# Reshaping an antibody Fv against an Arthrobacter DUF2384 protein

Target, a DUF2384 domain-containing protein from an unclassified Arthrobacter: MSDGPEVIAQRLLTLLGDDVVAALLDVSTGEPGRWAIGQEVPNEEYLVKLADLDTLAGHLRTAFTPAQARLWLEGHDAHLNDRPIDVYRREGSAAVIEAIRAHEQGAFA

Starting antibody Fv: VH: QVQLQESGGGLVQPRGSLKLSCAASGFTFSDFEMNWVRQAPGKGLEWVARIRSKKKNYATYYADSVRDRFTISRDDSQSMLYLQMNNLKTEDTGIYYCVRGNDDGVLRYWGQGTTLTVSS VL: DIQLTQSPSSLAVSAGEKVTMNCKSSQNLLYKGSKYHPLAWYRQKPGQSPKLLIYWAKFRLSGVPDRFTGSGSGTDFTLTISSVQAEDLAVYYCKQRRNLPTFGGGTKLEIK

The site covers the target's N-terminal residues Ser2 to Glu6 and most of the stretch from Ala36 to Val48, where a loop links two helices. It offers acidic side chains (Glu6, Glu40, Glu44), nonpolar ones (Pro5, Val41, Leu47) and exposed backbone.

HC and LC mark the antibody's heavy and light chains, and unmarked residues are the target's. Numbering is sequential along each chain. Each variant is built on the template, the best design so far. All structures and binding outcomes here are computed rather than measured.

## Variant 1

Problem: Classify the predicted effect of HC p.Lys55Leu/LC p.Tyr55Gln on binding as increased, decreased or unchanged.

Solution: Greatly decreased. No reliable complex emerges. HC Lys55 has no steady target contact, whereas the framework residue LC Tyr55 rests against Pro5 and Val41. Losing that ring is the likelier cause, though neither mutation is tested alone.

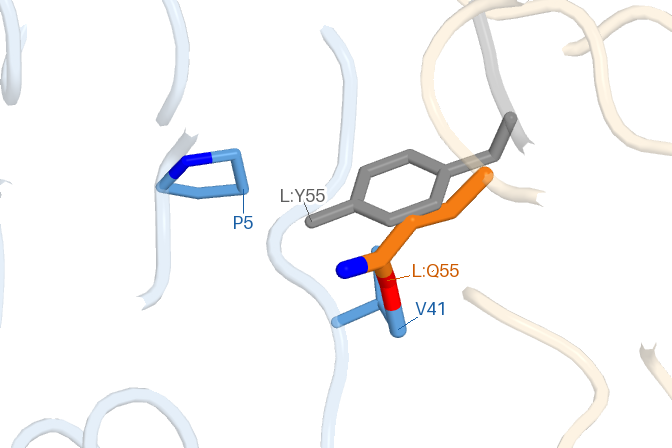
LC p.Tyr55Gln beside Pro5 and Val41, with the old side chain gray, the new one orange and target residues blue. In every panel, a dashed line is a polar contact in that particular model; the description keeps to bonds found in a majority of the models.

## Variant 2

Problem: Could you assess whether HC p.Asp104Ser makes a better or a worse predicted binder?

Solution: A better one, and it becomes the template. In CDR-H3, the aspartate lies against Asn43 and hydrogen-bonds to the Glu44 backbone. Serine gives up the packing but keeps the bond. A small, neutral side chain probably fits more comfortably beside this acidic helix.

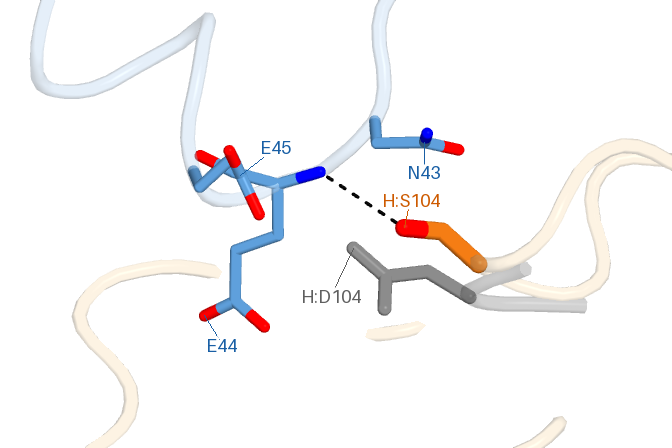
HC p.Asp104Ser with Asn43, Glu44 and Glu45.

## Variant 3

Problem: How does HC p.Asp103Ser/LC p.Lys58Thr stack up against the template on modelled binding?

Solution: Behind it. HC Asp103 hydrogen-bonds to Asn43 through its backbone, while serine uses its side chain. In CDR-L2, LC Lys58 only grazes Ser2, and threonine grazes Met1. The more substantial contact change is in the heavy chain.

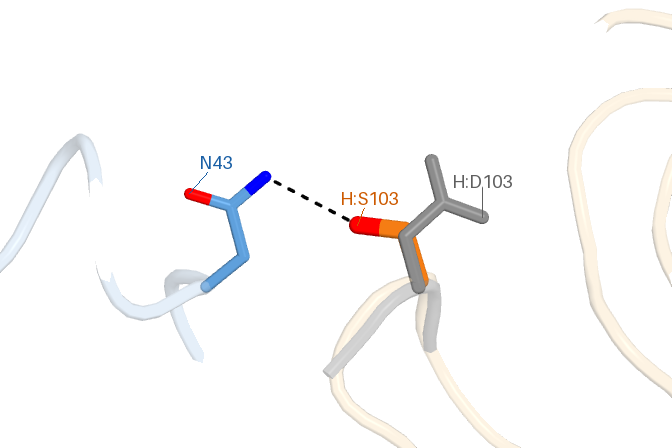
HC p.Asp103Ser with Asn43.

## Variant 4

Problem: Before I order HC p.Asp103Ser alone, is it predicted to hurt binding?

Solution: Yes, predicted binding suffers. A side-chain bond to Asn43 again replaces the backbone bond, so this mutation is enough to set the template back. Aspartate may favor a loop shape that presents the backbone to Asn43.

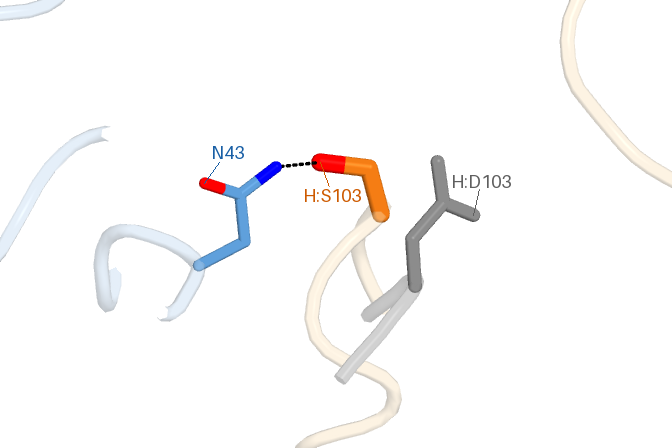
The single mutation HC p.Asp103Ser beside Asn43.

## Variant 5

Problem: Is HC p.Ser104Arg/LC p.Leu61Val expected to increase affinity?

Solution: No; a large decrease is expected. The antibody cannot be placed with confidence. Arginine may crowd the spot where HC Ser104 bonds to the Glu44 backbone, and valine may fall short of Gly38, which LC Leu61 in CDR-L2 touches. Either could be responsible.

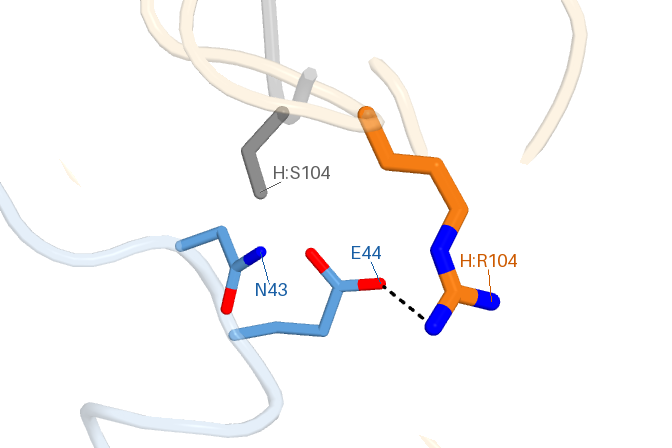
HC p.Ser104Arg with Asn43 and Glu44.

## Variant 6

Problem: Is predicted binding increased, decreased or unchanged by HC p.Tyr109Ile/LC p.Phe59Met?

Solution: Sharply decreased, and the modelled complex is uncertain. In the template, HC Tyr109 hydrogen-bonds to the Gln39 backbone, and LC Phe59 covers Gly4, Pro5 and Leu47. Isoleucine lacks the hydroxyl and methionine the flat ring, so both losses may matter.

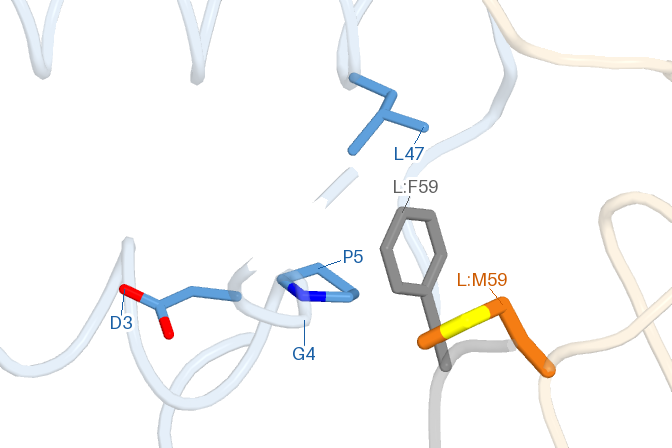
LC p.Phe59Met with Asp3, Gly4, Pro5 and Leu47.

## Variant 7

Problem: Would you judge HC p.Ser104Ile/LC p.Tyr36Leu a better or a worse binder?

Solution: A far worse one, by prediction. No dependable binding arrangement is found. Isoleucine cannot reproduce the side-chain bond from HC Ser104 to the Glu44 backbone, and leucine may not fill the space that LC Tyr36, in CDR-L1, occupies against Glu44 and Leu47.

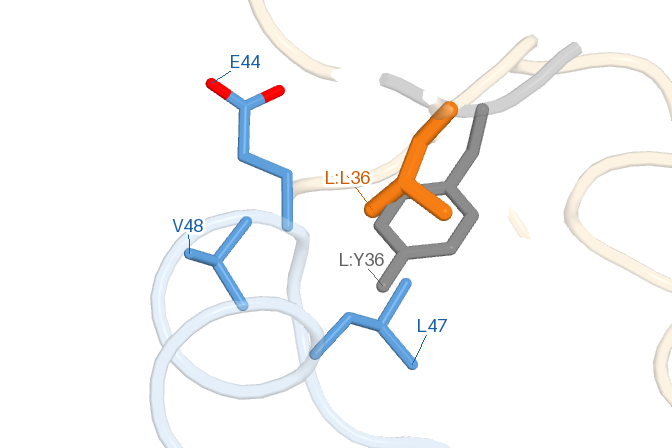
LC p.Tyr36Leu with Glu44, Leu47 and Val48.

## Variant 8

Problem: Where does HC p.Ser104Asn stand against the template on computed binding?

Solution: Behind it. Asparagine leans on Asn43 but loses the bond to the Glu44 backbone, and LC Ser62 no longer packs against Ile37. Since both aspartate and neutral asparagine trail serine, size and bonding geometry seem to matter here, beyond charge.

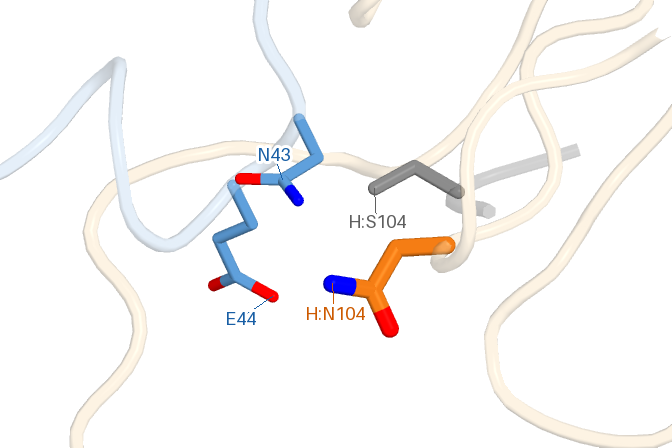
HC p.Ser104Asn with Asn43 and Glu44.

## Variant 9

Problem: Before HC p.Arg100Lys/LC p.Ser34Gly goes on the order sheet, does it hurt binding?

Solution: No, it is predicted to be essentially neutral, and the template stays. Lysine preserves the salt bridge from HC position 100 to Glu40. Glycine drops the hydrogen bond from LC Ser34 to Glu44, and LC Ser62 loses its packing against Ile37, with little apparent net cost.

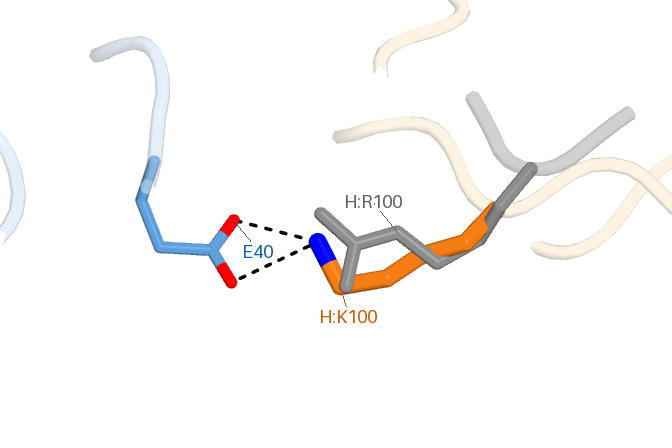
HC p.Arg100Lys with Glu40.

## Variant 10

Problem: Should we expect LC p.Leu61Lys to raise affinity?

Solution: No; a steep drop is expected. This mutation alone leaves no trustworthy complex. Leucine sits against Gly38, a residue with no side chain, and lysine probably brings a charge into a close, poorly hydrated contact. An acidic target need not welcome positive charge everywhere.

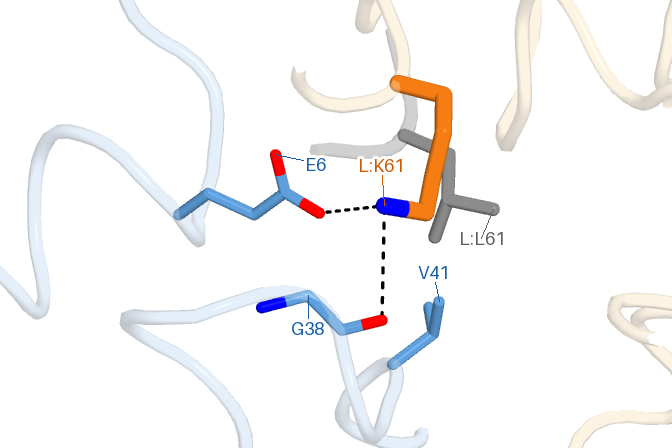
LC p.Leu61Lys with Glu6, Gly38 and Val41.

## Variant 11

Problem: Classify modelled binding after LC p.Tyr31Leu/LC p.Gly33Arg: increased, decreased or unchanged?

Solution: Increased, and both CDR-L1 mutations join the template. Leucine, like tyrosine, only brushes Glu44, and neither residue at LC position 33 holds a steady contact. Nearby, LC Ser34 gains packing against Glu44. The mutated residues' contacts do not explain the gain; loop shape or long-range attraction may contribute.

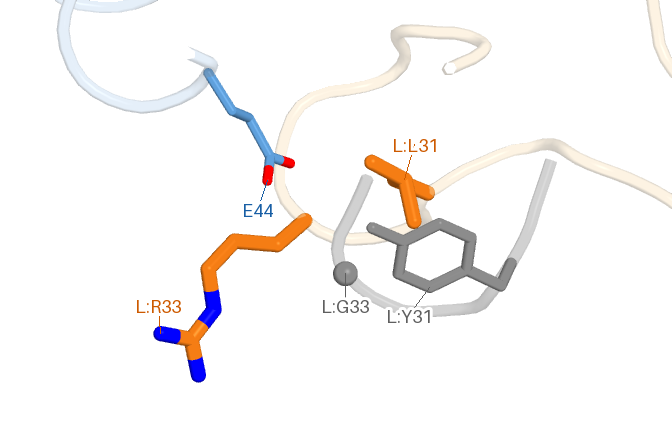
LC p.Tyr31Leu/LC p.Gly33Arg with Glu44.

## Variant 12

Problem: Could you assess whether LC p.Leu61Met/LC p.Ser62Arg gives a better or a worse predicted binder?

Solution: A much worse one. Methionine touches Val41 instead of Gly38. Arginine keeps serine's contacts with Ile37 but merely rests against Glu6, losing the hydrogen bond without forming a salt bridge. A new bond from LC Lys58 to Ser2 does not compensate. The longer side chains may fit this part of CDR-L2 poorly.

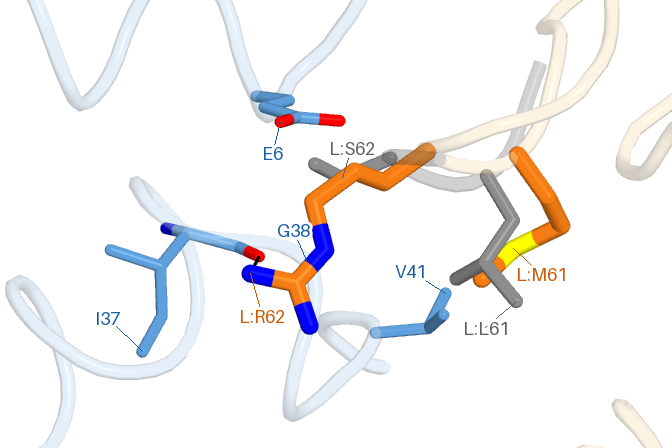
LC p.Leu61Met/LC p.Ser62Arg with Glu6, Ile37, Gly38 and Val41.

## Variant 13

Problem: How does HC p.Asp103Ser/LC p.Lys58Thr compare with the present template on predicted binding?

Solution: Roughly level, so it is not adopted. Serine gains a hydrogen bond to Asn43, while HC Asn102 loses its packing there. Threonine gives up the faint touch of LC Lys58 on Met1. HC Asp103 only skims Asn43 in this template, which may be why the pair costs less than in variant 3.

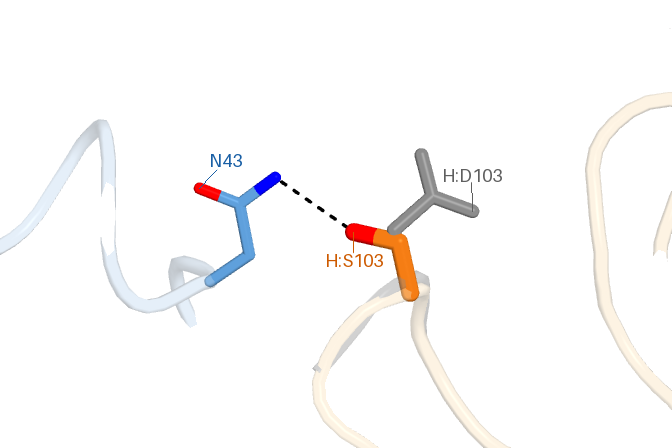
HC p.Asp103Ser next to Asn43.

## Variant 14

Problem: Before I order LC p.Leu31Arg/LC p.Lys35Gly, is it expected to hurt binding?

Solution: No, it is predicted to help, and both mutations are carried forward. Where leucine hardly reaches Glu44, arginine lies along it and forms a salt bridge. HC Asn102, HC Asp103 and HC Ser104 also gain hydrogen bonds to Asn43. The charge pair is a plausible cause, although LC position 35, without steady contact before or after, could help by reshaping the loop.

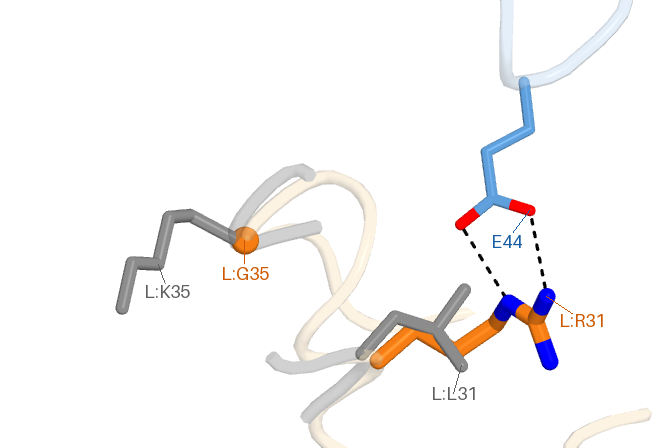
LC p.Leu31Arg/LC p.Lys35Gly with Glu44.

## Variant 15

Problem: Is HC p.Asp103Asn/HC p.Ser104Asp expected to increase affinity?

Solution: No; a decrease is expected. Both positions lose their backbone bonds to Asn43, HC Asn102 loses its bond there too, and HC Val106 stops packing against Val41. HC Asp104 still bonds to the Glu44 backbone but brings a negative charge near that glutamate. Repulsion may help unsettle the loop.

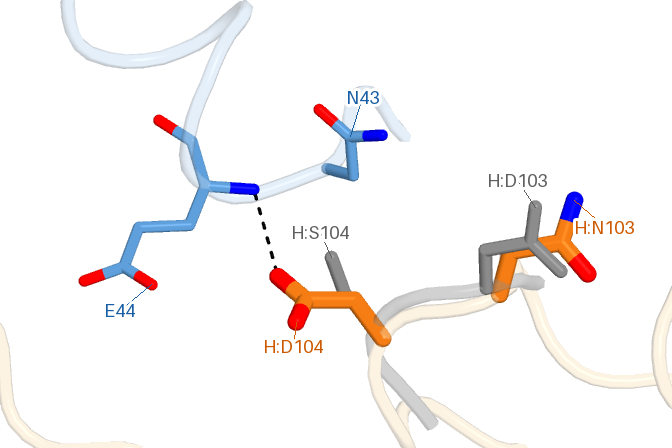
HC p.Asp103Asn/HC p.Ser104Asp with Asn43 and Glu44.

## Variant 16

Problem: Does LC p.Trp56Asn/LC p.Ser62Tyr leave computed binding increased, decreased or unchanged?

Solution: Decreased. In CDR-L2, the broad tryptophan ring covers Glu44 and Leu47, which asparagine scarcely reaches. Tyrosine keeps serine's Glu6 contacts and Ile37 packing but loses the bond to the Ile37 backbone. Bonds from HC Asn102 and HC Ser104 to Asn43 also disappear. Either mutation could contribute.

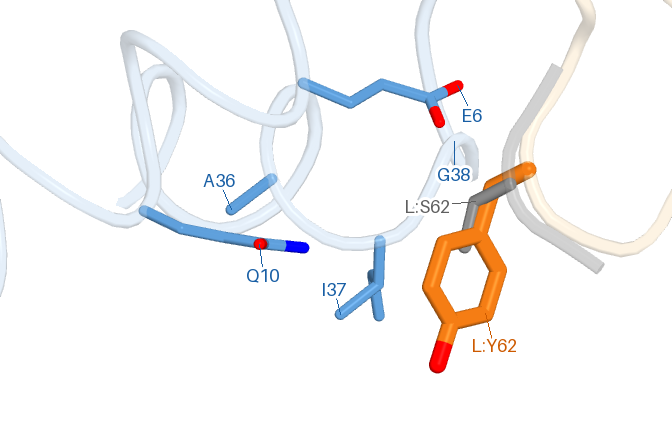
LC p.Ser62Tyr with Glu6, Gln10, Ala36, Ile37 and Gly38.

## Variant 17

Problem: Does HC p.Val106Asp/LC p.Trp56Leu make a better or a worse binder in the models?

Solution: A far worse one. Aspartate nearly loses valine's contact with nonpolar Val41, and leucine meets Pro5 and Leu47 instead of Glu44 and Leu47. The antibody shifts: HC Arg108 and LC Tyr36 gain bonds to the backbones of Gln39 and Asp3, respectively, but HC Asn102 and HC Ser104 lose theirs to Asn43, and LC Ser34 loses its Glu44 packing. Poorer hydrophobic fit probably outweighs the new bonds.

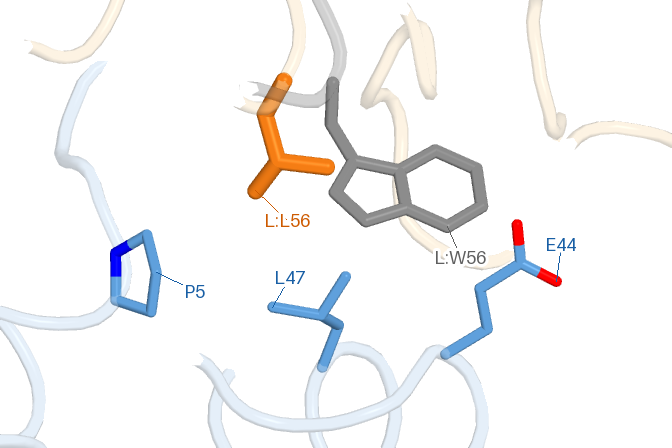
LC p.Trp56Leu with Pro5, Glu44 and Leu47.

## The resulting design

The best design is variant 14, predicted to bind far better than the start. Relative to the starting Fv, it carries HC p.Asp104Ser/LC p.Tyr31Arg/LC p.Gly33Arg/LC p.Lys35Gly.

Final sequence: VH: QVQLQESGGGLVQPRGSLKLSCAASGFTFSDFEMNWVRQAPGKGLEWVARIRSKKKNYATYYADSVRDRFTISRDDSQSMLYLQMNNLKTEDTGIYYCVRGNDSGVLRYWGQGTTLTVSS VL: DIQLTQSPSSLAVSAGEKVTMNCKSSQNLLRKRSGYHPLAWYRQKPGQSPKLLIYWAKFRLSGVPDRFTGSGSGTDFTLTISSVQAEDLAVYYCKQRRNLPTFGGGTKLEIK

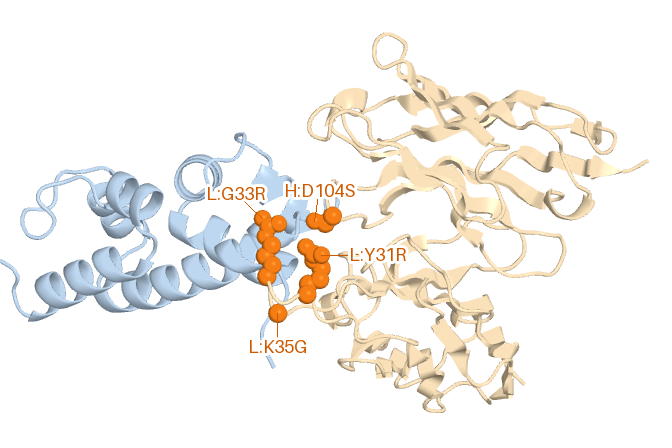
The whole final complex, with the target pale blue, the binder pale orange and side chains that differ from the start as orange spheres.

## What does this target want from a binder?

The predictions favor aromatic cover over Pro5, Val41 and Leu47, supplied by LC Tyr36, LC Tyr55, LC Trp56 and LC Phe59, with nonpolar HC Val106 alongside. Each is changed only in a paired variant, so their individual weights are uncertain. Nearby, the models prefer LC Leu61 against Gly38 and small, polar LC Ser62 at Glu6 and Ile37.

In CDR-H3, they favor a small hydroxyl side chain at HC position 104, with HC Asn102 and HC Asp103 bonding to Asn43, and HC Arg108 and HC Tyr109 holding the target loop's backbone. Positive charge suits positions that reach a glutamate: arginine or lysine at HC position 100 for Glu40, and LC Arg31 for Glu44.

The predictions argue against larger or acidic residues at HC position 104, lysine at LC position 61 and, on the evidence of paired mutations, bulk at LC position 62, aspartate at HC position 106 and removal of the rings over the nonpolar patch.